# Redesigning a minibinder for a hemerythrin-like protein

Our target is a hemerythrin-like domain-containing protein from Actinomycetes.

Target sequence: MPAVPDRLAAWGQQLVETHDRLRDELDRLLDELDETSALTPDLRSHCVAFCGAVGRHHTSEDGTAFPALAAQYPELQDTLDGLARDHHVVAGILQSIDAVLTGSDDLAQARSDIDGLAAILESHFRWEERAIVAALDGLAEPGLTAERLFGREV

Starting binder: MTREEIKENLDAFYVIVLARAEDEEELERYEKRFKKRFKGYLPSKELEELAEKFVRKALERLK

The predicted pose of the binder on its target:
Amino acid sequence: MPAVPDRLAAWGQQLVETHDRLRDELDRLLDELDETSALTPDLRSHCVAFCGAVGRHHTSEDGTAFPALAAQYPELQDTLDGLARDHHVVAGILQSIDAVLTGSDDLAQARSDIDGLAAILESHFRWEERAIVAALDGLAEPGLTAERLFGREV
Amino acid sequence: MTREEIKENLDAFYVIVLARAEDEEELERYEKRFKKRFKGYLPSKELEELAEKFVRKALERLK
């Protein structure tokens, strides 16, 4: 017996909301980086938490959202592959930021890396939203949650 | 960053940011971010020349 789609979930809107939360956190982080003279413990914690949230978001998309979309909309496969390639680039940047935060304690390097991440995420989120929001709204797979699809913490 | 990491980051920024600009206004904004990102990793003259090259490539994709 097929499960009834959760039409109240509006998964496309929830992707946008997830991205908006990340956009807001990134804006706050960049403001803090511009207002400080040092990588304080609190700022370091904020950077780490933000990078973790981005990583979980992309890992959930790669592991759940993109496979679900590909199963229902095979014509999206090339687009989903491209979006996943962006995630590999982002993962490398997150690793570089982690190295700064745990090793060099270099504020200028951290600011530069996070500025670069911001540009990458701006372009990536816009493409992803344009490419898959409508398809996400049409997902029929049962048992999906915002956490499984997008790495949103409960 | 190593020289190899710098090249990878330049190429990624081109592919993900500059090449995906939707119009000239957006590309101009992204060019400023590109130069800000890589200031200090390349000599200023080299960075300006690379930015011009990448923007020219991206403009051709818009046509």
């Amino acid at each position: 017996m097929p499960a009834v789609p959760d039409r109240l979930a509006a998964w496309g809107q929830q992707l946008v909301e997830t991205h908006d939360r990340l956009r807001d956190e990134l804006d706050r982080l960049l403001d803090e980086l511009d207002e400080t003279s040092a990588l304080t413990p609190d700022l370091r914690s904020h950077c780490v938490a933000f990078c973790g949230a981005v990583g979980r978001h992309h890992t959930s998309e790669d592991g759940t959202a993109f496979p679900a979309l590909a199963a229902q909309y095979p014509e999206l496969q090339d687009t989903l592959d491209g979006l996943a390639r962006d995630h590999h680039v982002v993962a490398g940047i997150l690793q570089s930021i982690d190295a700064v935060l745990t090793g060099s304690d270099d504020l200028a390097q951290a600011r530069s890396d996070i500025d670069g991440l911001a540009a990458i995420l701006e372009s990536h989120f816009r493409w992803e939203e344009r490419a898959i929001v409508a398809a996400l709204d049409g997902l029929a797979e049962p048992g999906l949650t915002a956490e499984r699809l997008f790495g949103r913490e409960v | 960053m190593t020289r190899e990491e710098i090249k990878e980051n330049l190429d990624a920024f081109y592919v993900i940011v500059l090449a995906r600009a939707e119009d000239e206004e957006e590309l101009e904004r992204y060019e400023k971010r590109f130069k800000k990102r890589f200031k200090g990793y390349l000599p200023s003259k080299e960075l300006e020349e690379l930015a011009e090259k990448f923007v020219r490539k991206a403009l051709e994709r818009l046509k």

Nothing here comes from a binding experiment; every structure and outcome is predicted.

## Trial 1: valine 17 to histidine, glutamate 26 to glycine

Let's begin with the binder's Val17, which rests against target Ala119 and Ile120 from the first helix, and Glu26, which forms a salt bridge to target Arg126 from the second. Should histidine and glycine be adopted here, the target is predicted to be held far more weakly.

No reliable bound structure emerges. Histidine may be too bulky and polar for that patch, and glycine tends to loosen helices. The starting binder remains our parent sequence, the best design so far.

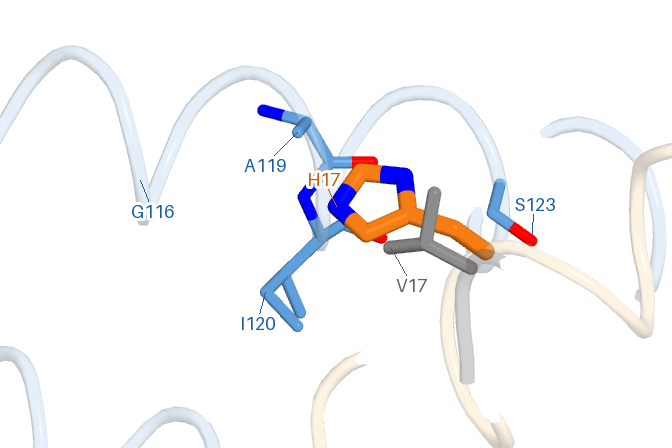
Valine 17 to histidine, overlaid on the parent pose, with the old side chain gray, the new one orange, and target residues including Ala119 and Ile120 blue. The close-ups each come from a single predicted structure, whose polar contacts are dashed; the text goes by what most predictions agree on, which may be fewer bonds.

## Trial 2: valine 17 to leucine, arginine 20 to lysine, tyrosine 30 to histidine, arginine 37 to asparagine

Besides Val17, we replace Arg20, which reaches target Asp86 and Trp127; Tyr30, which grazes target Glu122 and Arg126; and Arg37, which meets target Ser112, Asp113 and Gly116. These changes are expected to weaken binding greatly.

The variant cannot be placed with confidence. Perhaps lysine lacks arginine's reach, but any of the four could be responsible.

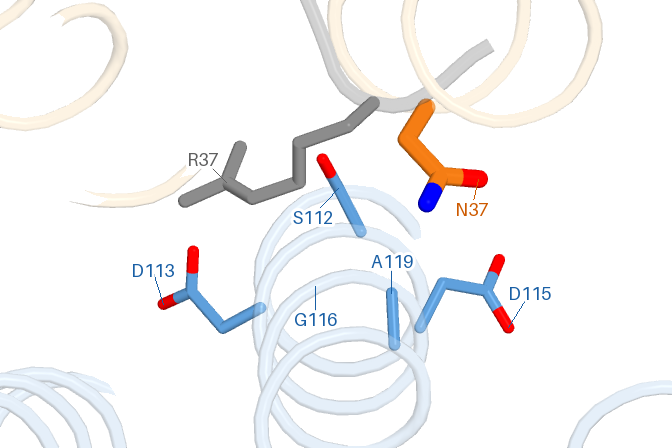
Arginine 37 to asparagine, overlaid on the parent pose near target Ser112 and Asp113.

## Trial 3: aspartate 11 to histidine, glycine 40 to serine

Neither Asp11, in the binder's first helix, nor Gly40, in a loop, touches the target consistently. Changing them to histidine and serine boosts predicted affinity.

The new residues make no lasting contact either, so the contacts don't explain the gain. Both join the parent sequence.

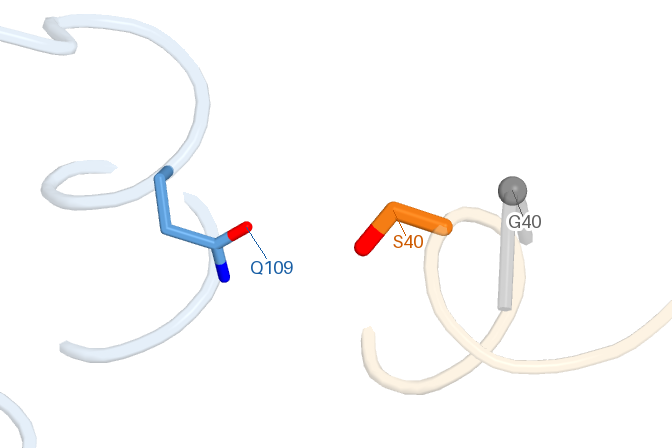
Glycine 40 to serine, shown with target Gln109.

## Trial 4: phenylalanine 13 to aspartate, glutamate 22 to lysine

Binder Phe13 covers target Ala119, while Glu22, in a loop, pairs with target Arg126 and Arg130. The binder with aspartate and lysine here is predicted to underperform the parent sequence badly.

We get no dependable complex. I suspect both changes: one puts charge against a nonpolar spot, and the other faces two arginines with a positive side chain.

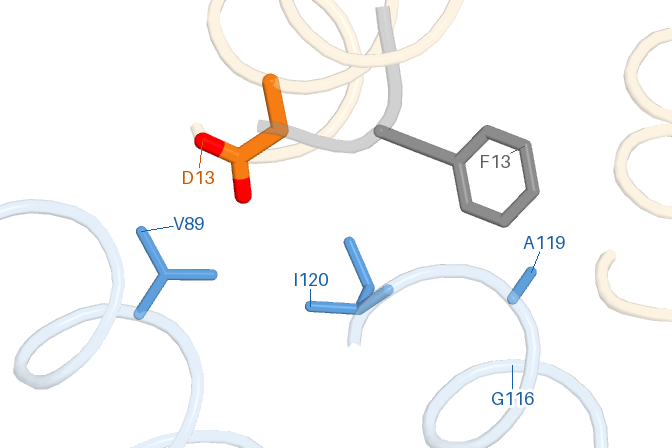
Phenylalanine 13 to aspartate, overlaid on the parent pose near target Ala119 and Ile120.

## Trial 5: arginine 37 to histidine, tyrosine 41 to leucine

Binder Arg37 has a backbone hydrogen bond with target Ser112 and a salt bridge to Asp113, and binder Tyr41 hydrogen-bonds to target Gln109. If I had to sum up the prediction for histidine and leucine in a word, it'd be worse.

His37 bonds to the target's Ser112 backbone and leans on Gly116, but the salt bridge is gone, and Leu41 finds no steady partner. Those lost polar contacts may be the cost.

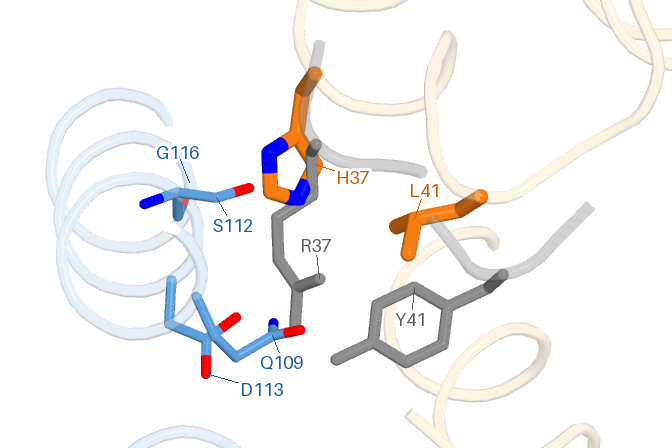
Arginine 37 to histidine and tyrosine 41 to leucine, with target Gln109, Ser112 and Asp113.

## Trial 6: arginine 37 to alanine, tyrosine 41 to aspartate

The same two residues, partners of target Ser112, Asp113 and Gln109, now become alanine and aspartate. We assess this variant's binding, and it is computed to be weaker than the parent sequence's.

Ala37 touches target Asp115, Asp41 has no lasting contact, and the binder shifts. Its Met1 reaches target Gly92 and its Arg3 reaches target Ser96 and Gln109, while its Phe13 leaves target Ala119 and its Ile16 leaves target Asp86 and Val89. The old pair probably helps keep the binder aligned.

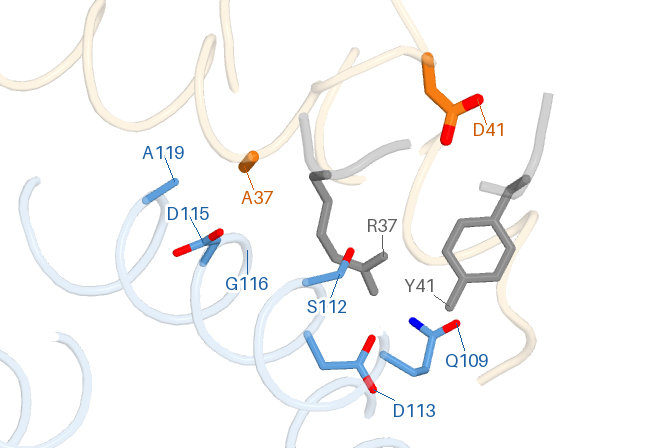
Arginine 37 to alanine and tyrosine 41 to aspartate, with target Gln109, Asp113 and Asp115.

## Trial 7: alanine 12 to glycine, isoleucine 16 to methionine, valine 17 to isoleucine, serine 40 to aspartate

On the binder, Ala12 brushes target Val89 and Ile120; Ile16 sits against both and Asp86, with a backbone hydrogen bond to target Ser123; Val17 meets target Ala119 and Ile120; and Ser40 has no regular partner. Should all four changes be adopted, we expect the target to be held much more weakly.

Those contacts survive, Met16 adds target His124, and binder Tyr41 bonds to target Asp113. However, binder Glu22 loses target Arg126. Larger side chains may nudge the helix, or glycine may destabilize it. Notice that new contacts need not mean improvement.

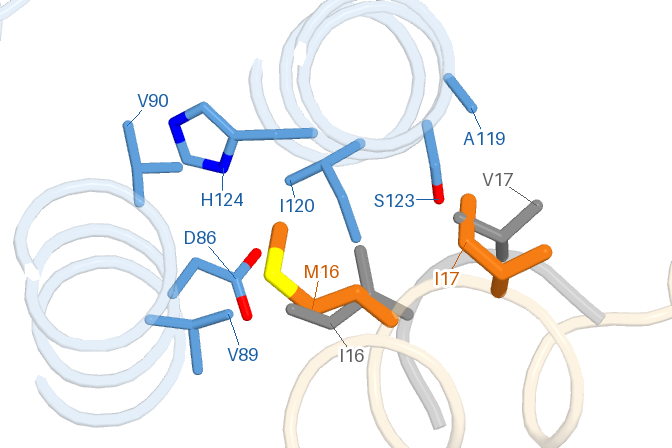
Isoleucine 16 to methionine and valine 17 to isoleucine, with target Val89, Ile120 and His124.

## Trial 8: valine 17 to leucine, arginine 20 to histidine

Binder Val17 lies on target Ala119 and Ile120. A turn along, Arg20 pairs with target Asp86, lies against Trp127 and has a backbone hydrogen bond with Arg126. Leucine and histidine here are expected to weaken binding sharply.

The binder's position becomes uncertain. Histidine, shorter and mostly neutral, probably cannot sustain the salt bridge, and leucine may crowd the helix.

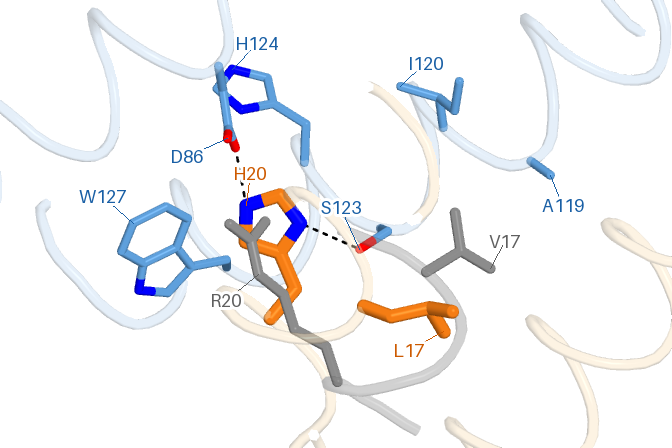
Arginine 20 to histidine and valine 17 to leucine, with target Asp86, Ile120 and Trp127.

## Trial 9: arginine 37 to glutamate, tyrosine 41 to leucine

We return to the binder residues that hold target Ser112, Asp113 and Gln109. Changing them to glutamate and leucine severely compromises predicted affinity.

No convincing complex forms. Only position 37 differs from trial 5, so glutamate accounts for the further drop, plausibly through repulsion from target Asp113 and Asp115.

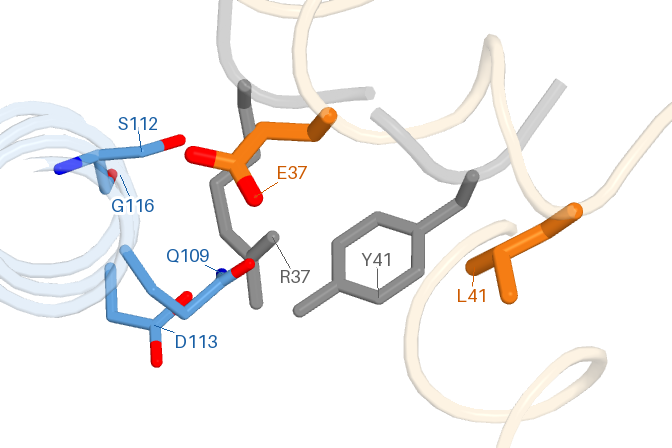
Arginine 37 to glutamate and tyrosine 41 to leucine, with target Gln109, Ser112 and Asp113.

## Trial 10: glutamate 26 to asparagine, tyrosine 41 to aspartate

Recall that binder Glu26 pairs with target Arg126, and binder Tyr41 with target Gln109. With asparagine and aspartate, the binder is modelled to fall far short of the parent sequence.

There is no trustworthy structure to inspect. Asparagine cannot form salt bridges, and aspartate may sit poorly near target Asp113, but we can't separate their effects.

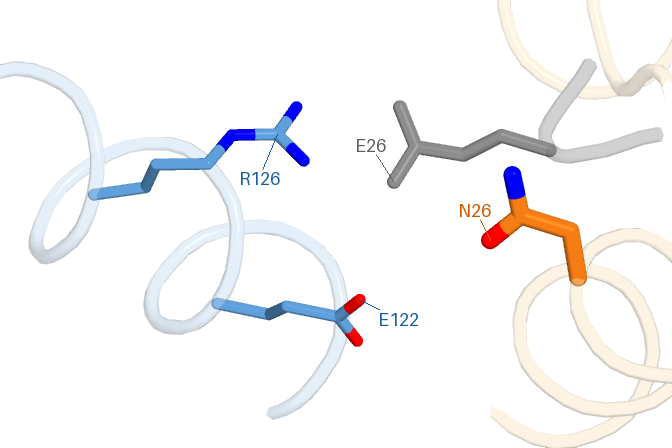
Glutamate 26 to asparagine, overlaid on the parent pose near target Glu122 and Arg126.

## Trial 11: alanine 12 to asparagine, glutamate 26 to arginine

Binder Ala12 only skims target Val89 and Ile120, while Glu26 has its bridge to target Arg126. My one word for the predicted effect of asparagine and arginine would be better.

Asn12 settles against target Val89. Arg26 pairs with target Glu122 and lies along Arg126 despite their like charges, and binder Glu22 moves its packing from target Arg126 to Arg130. The target offers both charges here, which may be why a reversal works, though either change could supply the gain. We carry both forward.

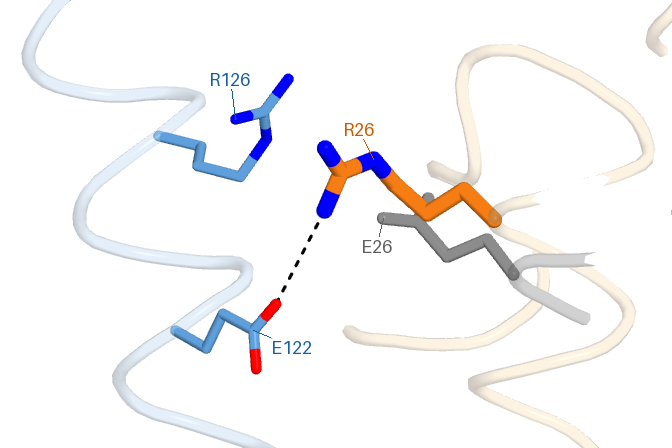
Glutamate 26 to arginine, with target Glu122 and Arg126.

## Trial 12: phenylalanine 13 to methionine, tyrosine 30 to aspartate

Now take two binder rings: Phe13, on target Ala119, and Tyr30, lightly touching target Glu122, Ser123 and Arg126. For the methionine and aspartate variant, computed binding is far weaker than the parent sequence's.

Neither replacement keeps a steady contact, and binder Arg26 loses its salt bridge and packing. The rings may fill space that supports their neighbors, and Asp30 may also repel target Glu122.

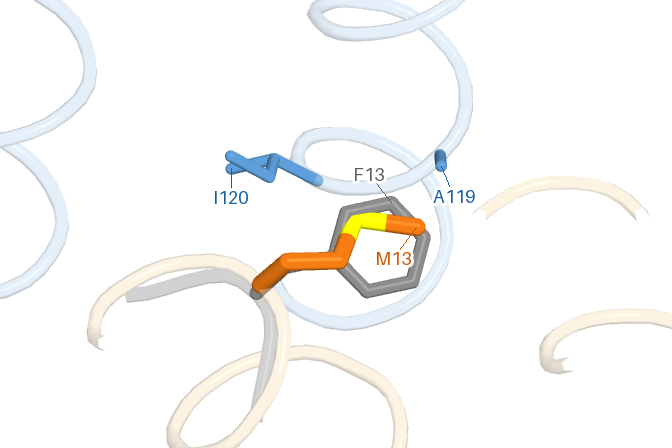
Phenylalanine 13 to methionine, with target Ala119 and Ile120.

## Trial 13: isoleucine 16 to tyrosine, glutamate 22 to leucine

Binder Ile16 nestles among target Asp86, Val89 and Ile120, and Glu22 bridges target Arg126 and Arg130. Should tyrosine and leucine be adopted, the predicted hold on the target becomes far weaker.

The variant finds no clear placement. Tyrosine is probably too large for that space, and leucine cannot replace the two salt bridges.

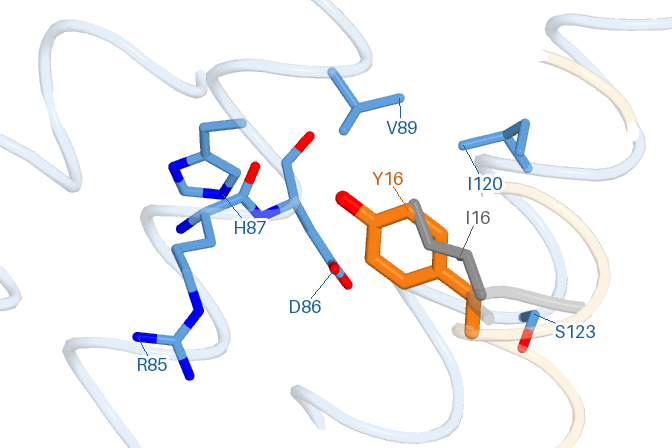
Isoleucine 16 to tyrosine, overlaid on the parent pose near target Asp86, Val89 and Ile120.

## Trial 14: phenylalanine 13 to tryptophan, glutamate 22 to aspartate, lysine 35 to arginine, arginine 37 to phenylalanine

In the parent sequence, Phe13 meets target Ala119, Glu22 holds target Arg126 and Arg130, Lys35 has no consistent contact, and Arg37 engages target Ser112, Asp113 and Gly116. Together, the four changes are expected to improve binding.

Trp13 stays on target Ala119, Asp22 keeps both salt bridges, and Arg35 remains unengaged. Phe37 gives up the polar contacts but lies on target Gly116, where the lack of a side chain may leave room for a ring. Binder Tyr30 gains packing against target Ser123, while Val17 loses target Ala119. Broader aromatic coverage may be what helps. All four enter the parent sequence.

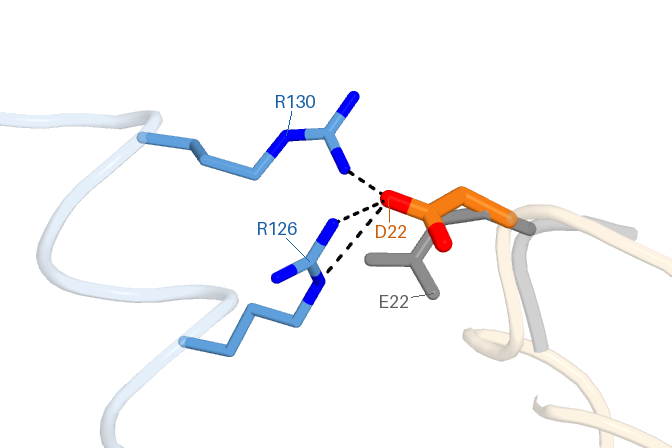
Glutamate 22 to aspartate, with target Arg126 and Arg130.

## Trial 15: arginine 20 to glutamate, phenylalanine 37 to arginine

Binder Arg20 contacts target Asp86 and Trp127, and Phe37 covers target Gly116. Changing them to glutamate and arginine greatly reduces modelled affinity.

The bound arrangement is unresolved. Arg37 served in earlier parent sequences, so I suspect Glu20, which brings a negative charge toward target Asp86.

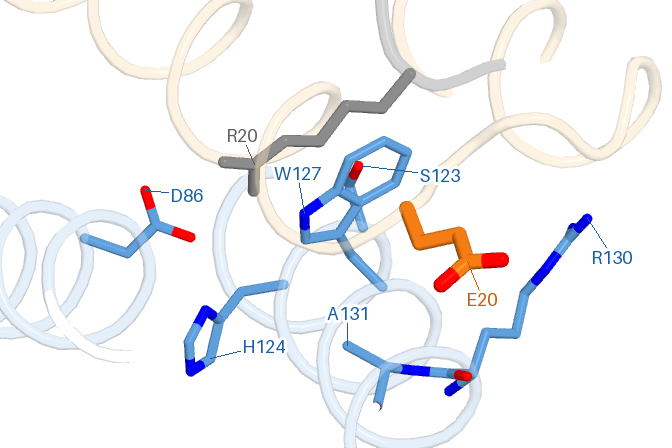
Arginine 20 to glutamate, overlaid on the parent pose near target Asp86 and Trp127.

## Trial 16: tryptophan 13 to phenylalanine, aspartate 22 to glutamate

Here Trp13, on target Ala119, and Asp22, paired with target Arg126 and Arg130, revert to their starting identities. This binder is predicted to underperform the parent sequence.

Both positions keep their partners, and contacts even appear elsewhere, including binder Tyr30 with target Glu122 and binder Lys36 with target Asp115. So the contacts don't explain the loss. Trp13, Asp22 or both apparently contribute, but we can't say which.

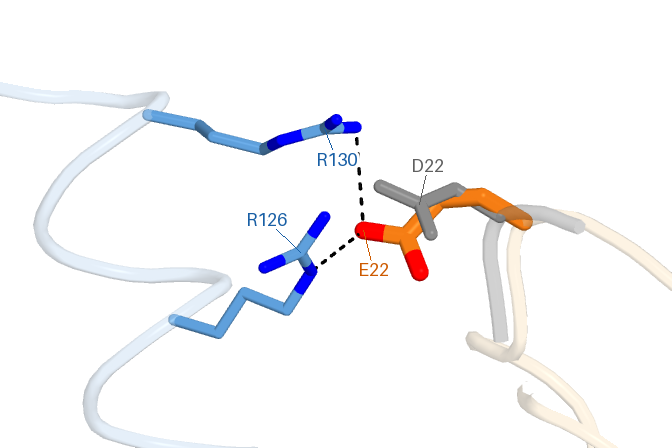
Aspartate 22 to glutamate, with target Arg126 and Arg130.

## Trial 17: arginine 20 to methionine, lysine 36 to glycine

Binder Arg20 spans target Asp86 and Trp127, while Lys36 sits near the like charge of target Arg111. We assess the methionine and glycine variant, and its predicted binding is far weaker than the parent sequence's.

It yields no reliable complex. Methionine cannot pair with target Asp86, and glycine may weaken the second helix, outweighing any relief from repulsion.

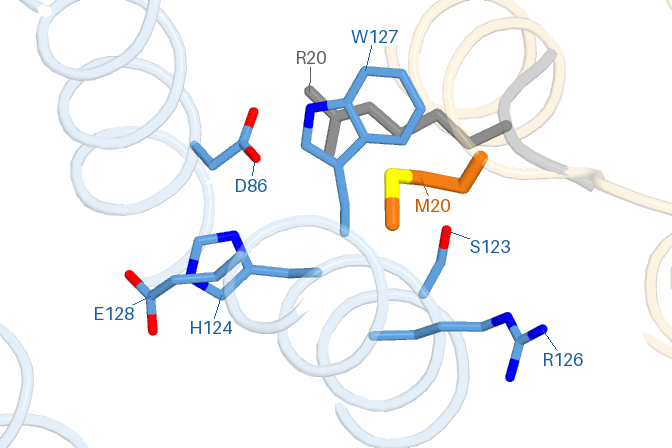
Arginine 20 to methionine, overlaid on the parent pose near target Asp86 and Trp127.

## What this target wants from a binder

The best design comes from trial 14 and also carries the changes from trials 3 and 11. It is predicted to bind far better than our starting point.

Final binder: MTREEIKENLHNWYVIVLARADDEERLERYEKRFRKFFKSYLPSKELEELAEKFVRKALERLK

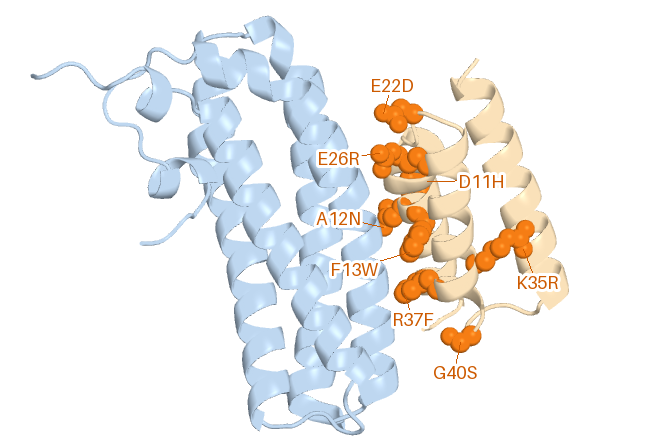
The final complex, with the target pale blue, the binder pale orange, and side chains that differ from the start as orange spheres.

On the binder's first helix, the predictions favor an aromatic ring at 13 over target Ala119, compact Ile16 and Val17 against target Ile120, and Arg20 reaching target Asp86 and Trp127. Asn12 fits beside target Val89. In the following loop, they favor an acid at 22 for target Arg126 and Arg130, with Trp13 and Asp22 the preferred combination.

On the second helix, the favored design surrounds target Glu122 with Arg26, Arg29 and Arg33, rests Tyr30 on target Ser123, and lays Phe37 over target Gly116. Beyond it, Tyr41 hydrogen-bonds to target Gln109.

Because the changes come in groups, most single-position preferences remain inferences. Still, the predictions argue against enlarging binder residues 16 or 17, replacing Arg20, removing the acid at 22 or the rings at 13, 30 and 41, putting an acid at 37, and introducing glycine into the helices.